Student: The target is the CRISPR-associated protein Csd1 from Eubacterium.

Target sequence: MGLNQETNNEAYVLGRIFSVIEDIQKTAKPKIVSNIADQCFSTACMKPLSVFPFIINQSSLWMREIGYKKPEKKEIYKEILINLYAKLTGGTELTYPKTLRIEEQGTFQFGYFHQKNEMAQYF

Starting binder: MSKDEIAEEIQRVMRSDNSRDELEAFAERIYDEYFPDNEAIKEQKEAAIAAGDEDALFIMLLQLIRAIQKSS

Tutor: Every structure here is modelled, so each effect on binding is a prediction, not a measurement.

Student: The first candidate is Q63R. In the binder's helix 4, Q63 only grazes target I56, N57, Y85 and Y96. What does arginine do?

Tutor: It scores far below the starting design, which remains the parent, the design that edits are made on. No reliable binding pose emerges. Perhaps a longer, charged side chain is hard to fit beside this largely hydrophobic patch.

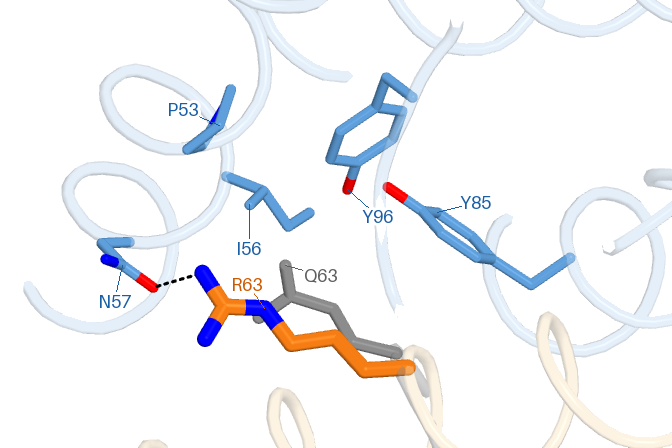
Binder edit Q63R is shown near target I56, N57, Y85 and Y96, with the old side chain gray, the new one orange and target residues blue. Only one of the repeated predictions is pictured each time, with dashes for its possible hydrogen bonds; only those that persist from model to model count as bonds in the text.

Student: What about M14K/D55T? M14 in helix 1 rests against target K78 and I82. D55 in helix 4 touches target S60 and forms salt bridges with K74 and K78.

Tutor: The pair is predicted to impair binding severely, and the binder cannot be placed with confidence. Removing an acid and adding a lysine near two target lysines may turn attraction into repulsion, though neither edit can be blamed alone.

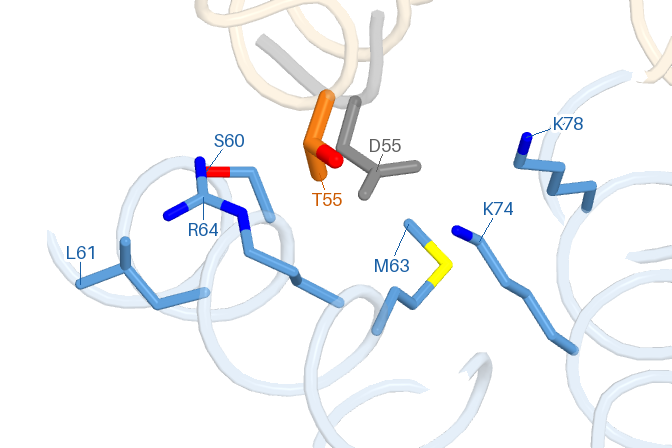
D55T is laid onto the parent's pose, near target S60, K74 and K78.

Student: And A56V/M60L, both in helix 4? A56 brushes target S60, while M60 has no lasting contact with the target.

Tutor: The modelled interface improves, and this candidate becomes the parent. V56 still only brushes S60 and L60 makes no steady contact, but binder I65 now lies against target Y85. One or both edits may adjust how the helix sits.

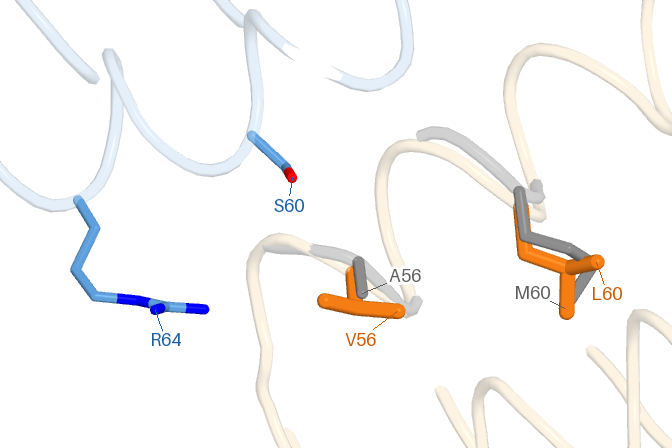
A56V/M60L is shown with target S60 and R64.

Student: Next is I41W/D53E. I41 in helix 3 leans on target L94, and loop residue D53 forms a salt bridge with target R64.

Tutor: It scores about level with the parent, which stays. E53 keeps the bridge, as another acid can, while W41 hardly reaches L94. Binder R15 gains contacts with target E79, I82 and N83, but binder K3, I10 and M14 lose contacts, so gains and losses may cancel.

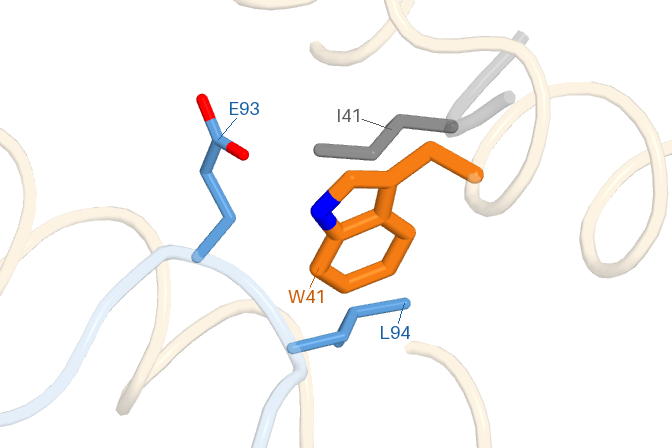
I41W is shown beside target E93 and L94.

Student: How does L62I/I68Q fare? L62 in helix 4 nestles against target L81, I82 and Y85, and loop residue I68 skims target G91.

Tutor: The modelled interface deteriorates sharply, leaving no trustworthy pose. Isoleucine branches closer to the backbone than leucine and may fit this hydrophobic patch poorly, but the polar glutamine could also contribute.

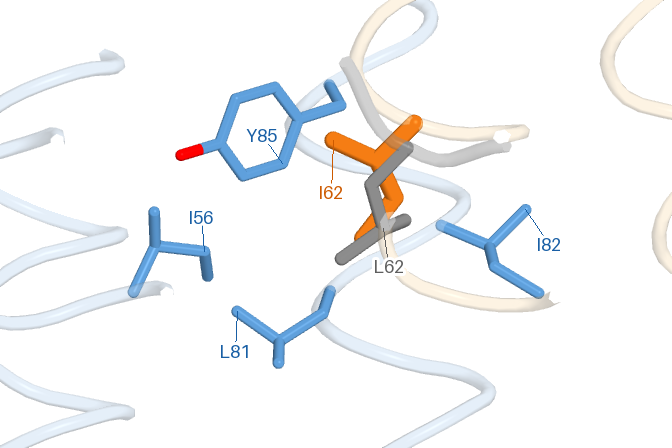
L62I is shown among target I56, L81, I82 and Y85.

Student: Then comes I10L/D55P. I10 in helix 1 touches target I82, and D55 meets target S60, K74 and K78.

Tutor: This candidate scores far below the parent and has no dependable pose. Proline cannot form the salt bridges and may disturb the start of helix 4. The effect of I10L cannot be separated out.

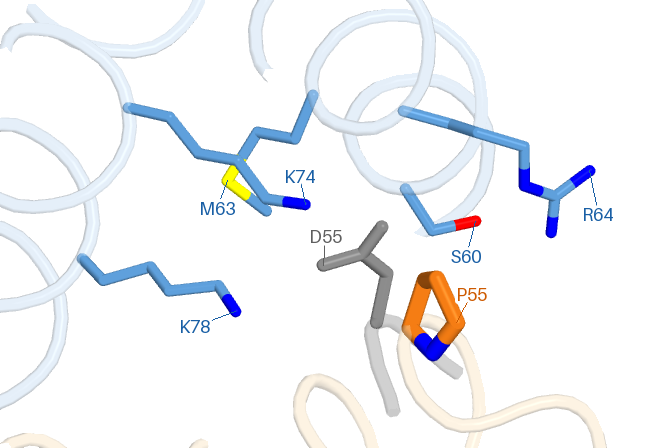
D55P is overlaid on the parent's pose, beside target S60, K74 and K78.

Student: What happens with S71A? S71 sits in the binder's tail, without steady target contact.

Tutor: It is predicted to impair binding, so serine stays. Alanine makes no steady contact either, and the contacts do not explain the result.

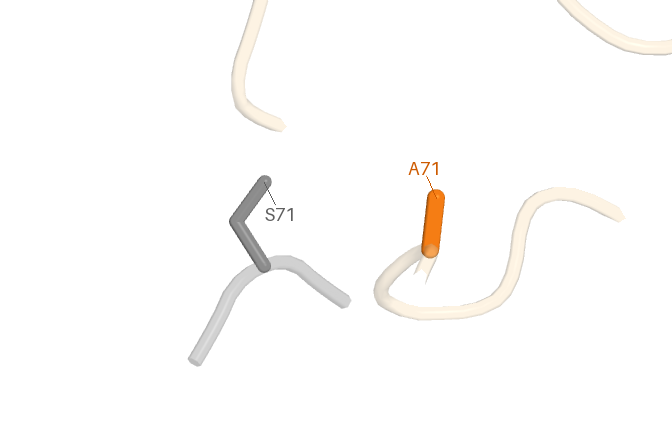
S71A is shown with the parent laid onto the new pose and no target residue close enough to draw.

Student: E54R/D55S changes two neighbours in helix 4. E54 forms a salt bridge with target K78, while D55 pairs with K74 and K78 and touches S60.

Tutor: It scores below the parent. R54 has no steady partner, and S55 keeps only S60. The pose shifts, and binder K3, I10 and M14 lose contacts. The acids probably help position the binder on the target's lysines, though their separate shares are unknown.

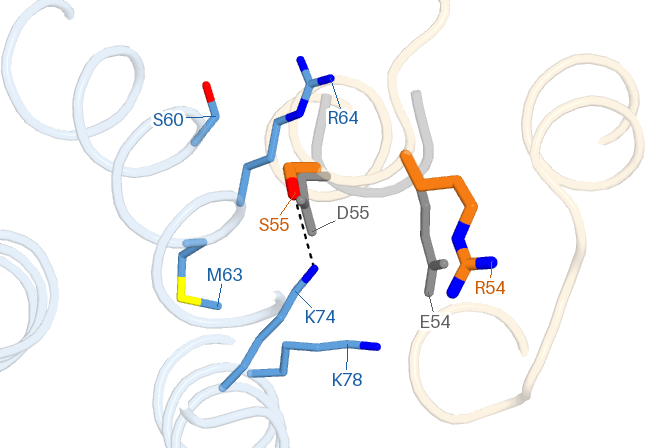
E54R/D55S is shown near target S60, R64, K74 and K78.

Student: What about F58W? In helix 4, F58 lies against target M63, K78, L81 and I82.

Tutor: Tryptophan is predicted to impair binding greatly. With no convincing pose, the reason is an inference: the larger ring may not fit the space that phenylalanine fills.

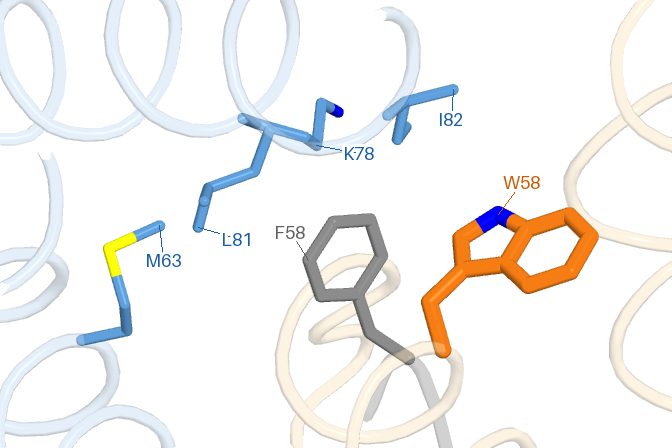
F58W is shown among target M63, K78, L81 and I82.

Student: And L62M by itself, at the leucine that meets target L81, I82 and Y85?

Tutor: It scores far below the parent, and its placement is uncertain. Methionine is hydrophobic too, but longer and more flexible. This site seems to need leucine's shape, which would also fit the result for the candidate containing L62I.

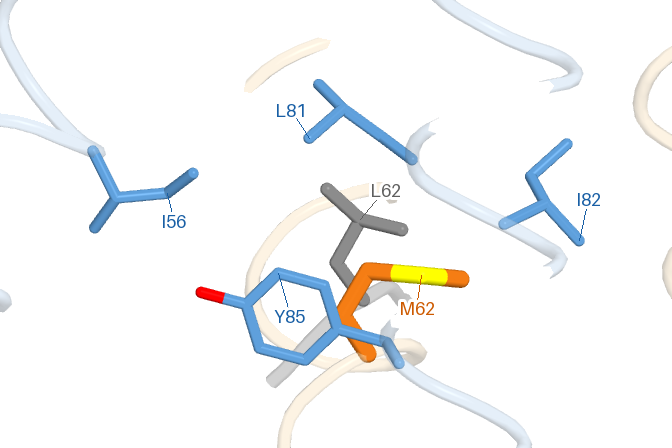
L62M is shown with target I56, L81, I82 and Y85.

Student: Next is M14W/F35M. In this parent, M14 touches target K78, and loop residue F35 has no regular target partner.

Tutor: The modelled interface deteriorates badly, and no pose is reliable. Tryptophan may crowd the interface, or losing phenylalanine may unsettle the binder's own fold. This pair cannot distinguish the two.

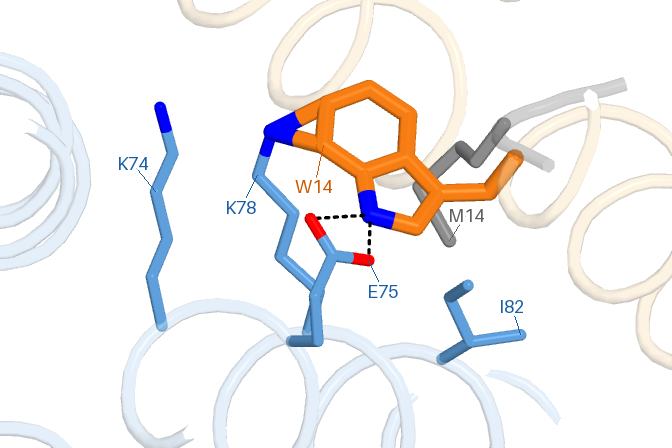
M14W is shown near target K74, E75, K78 and I82.

Student: How about D55P/Q69R? D55 contacts target S60, K74 and K78, while Q69, just past helix 4, rests on target T92.

Tutor: It scores far below the parent, without a credible pose. Lost salt bridges are a plausible cause, since every candidate replacing D55 has scored below its parent. Each carries a second edit, however.

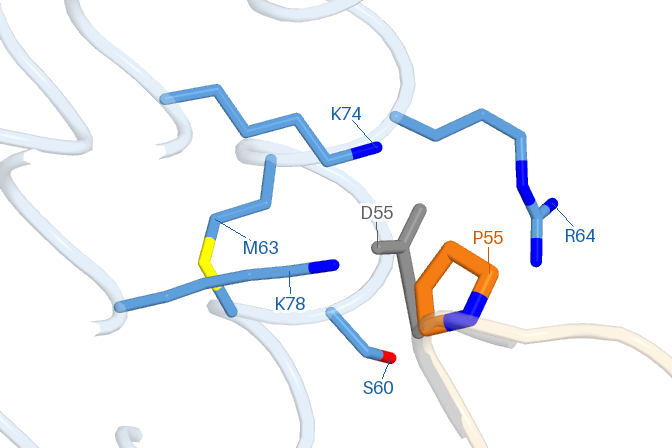
D55P is placed on the parent's pose, with target S60, R64, K74 and K78.

Student: What does R66A do? R66 in helix 4 lies along target Y85, L88 and Y96 and hydrogen-bonds to the backbone of T95.

Tutor: It is predicted to improve binding and is carried forward. A66 touches target L88 and makes a backbone-to-backbone hydrogen bond with G90. Binder Q63 gains hydrogen bonds with target T95 and Y96, while binder I41 and A67 lose target L94. The small side chain may let the target's loop settle closer to the helix.

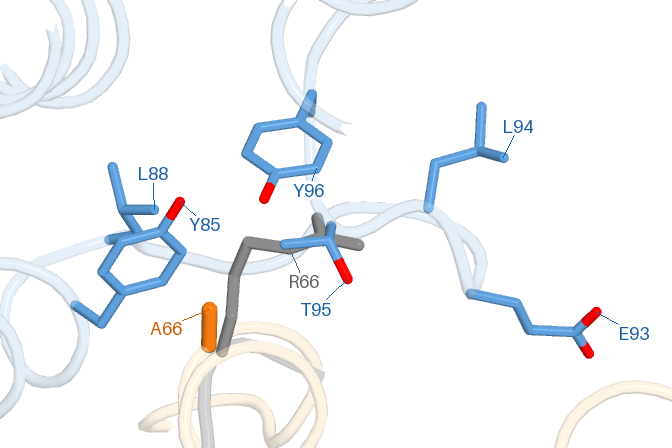
R66A is shown near target Y85, L88, T95 and Y96.

Student: And M14L, where the methionine in helix 1 touches target K78?

Tutor: It scores above the parent and replaces it. L14 also touches K78, and binder Q63 loses its contacts with target T95, so the contacts offer no clear explanation. Leucine may simply be a less flexible partner for the hydrocarbon part of the lysine.

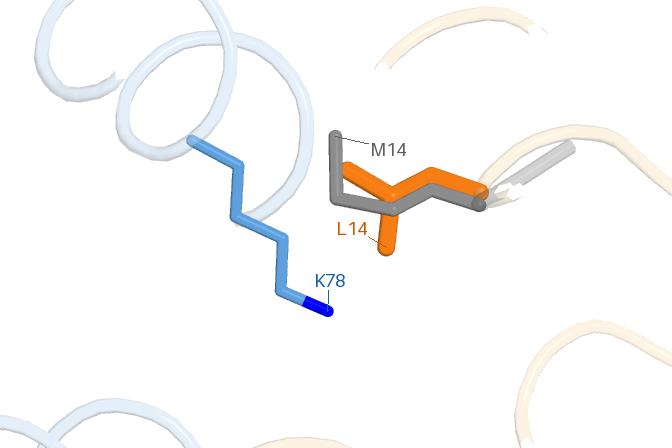
M14L is shown beside target K78.

Student: What about A67V? At the end of helix 4, A67 shares a backbone-to-backbone hydrogen bond with target G91.

Tutor: The modelled interface deteriorates, so alanine stays. V67 touches target L94 and T95, and binder Q63 regains its bond to T95, but the G91 bond is gone. The branched side chain may hold the loop in a less favorable position despite the added contacts.

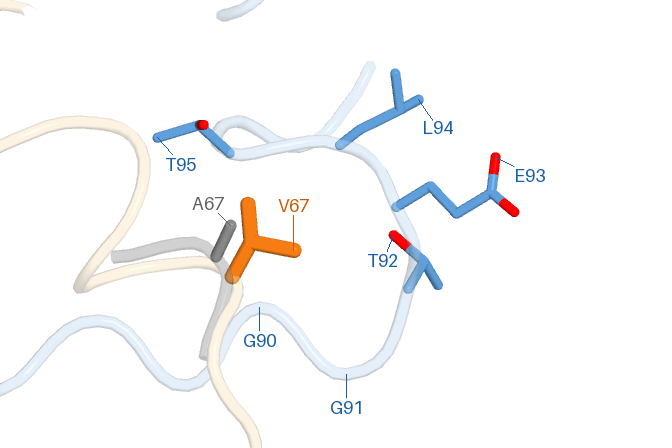
A67V is shown near target G90, G91, L94 and T95.

Student: And I68T? In the binder's tail, I68 lightly touches target T89, G90 and G91.

Tutor: This candidate scores below the parent. T68 has no steady contact. Binder Q63 and A66 pick up target T95, but binder K3, F58 and I65 lose their packing against target A86, L81 and Y85, respectively. Isoleucine may support the interface indirectly in a way that the smaller, polar threonine cannot.

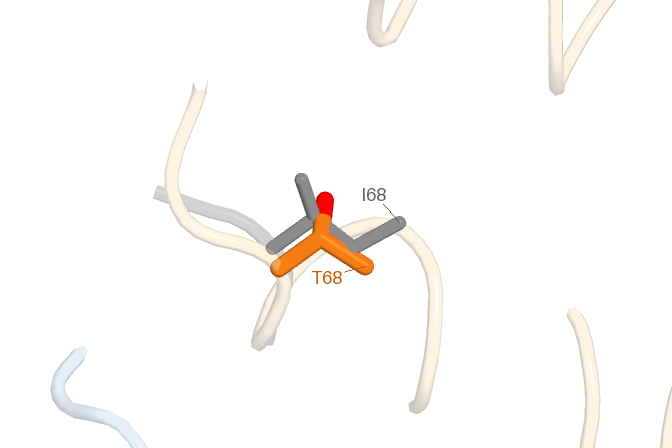
I68T is shown with no target residue near enough to draw.

Student: Which design is best overall?

Tutor: The one carrying A56V/M60L, R66A and M14L. It scores far above the start, and its interface is predicted with confidence.

Final binder: MSKDEIAEEIQRVLRSDNSRDELEAFAERIYDEYFPDNEAIKEQKEAAIAAGDEDVLFILLLQLIAAIQKSS

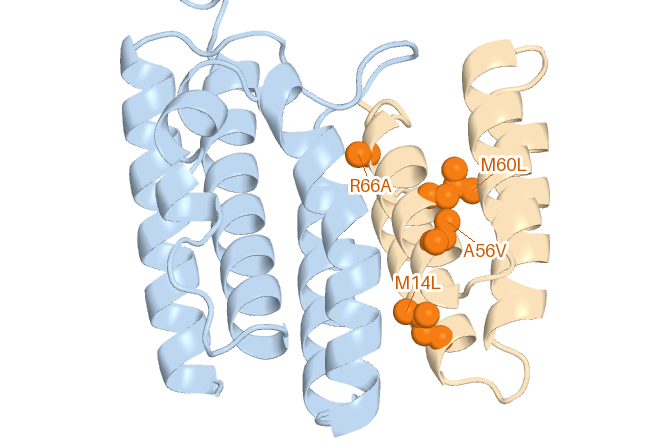
The whole final complex is shown with the target pale blue, the binder pale orange and the side chains that differ from the start as orange spheres.

Student: So what does this target want from a binder?

Tutor: The predictions favor a closely fitted hydrophobic face on helix 4. Binder F58 and L62 cover the target's patch around L81, I82 and Y85, flanked by binder I59 and I65. From helix 1, I10 and Q11 meet target I82, and leucine at position 14 suits target K78. Beside this face, they favor acids at binder positions 53 to 55, opposite target R64, K74 and K78.

Near the target's loop, they favor alanine at binder positions 66 and 67, whose backbones bond to target G90 and G91, and glutamine at 63, which bonds to target Y96. Binder I68, S71 and the V56 and L60 pair are worth keeping despite little direct contact.

They argue against tryptophan at binder position 58, methionine at 62, arginine at 63, valine at 67 and threonine at 68. Removing the acids at 54 and 55 also looks unfavorable, though that evidence comes only from paired edits.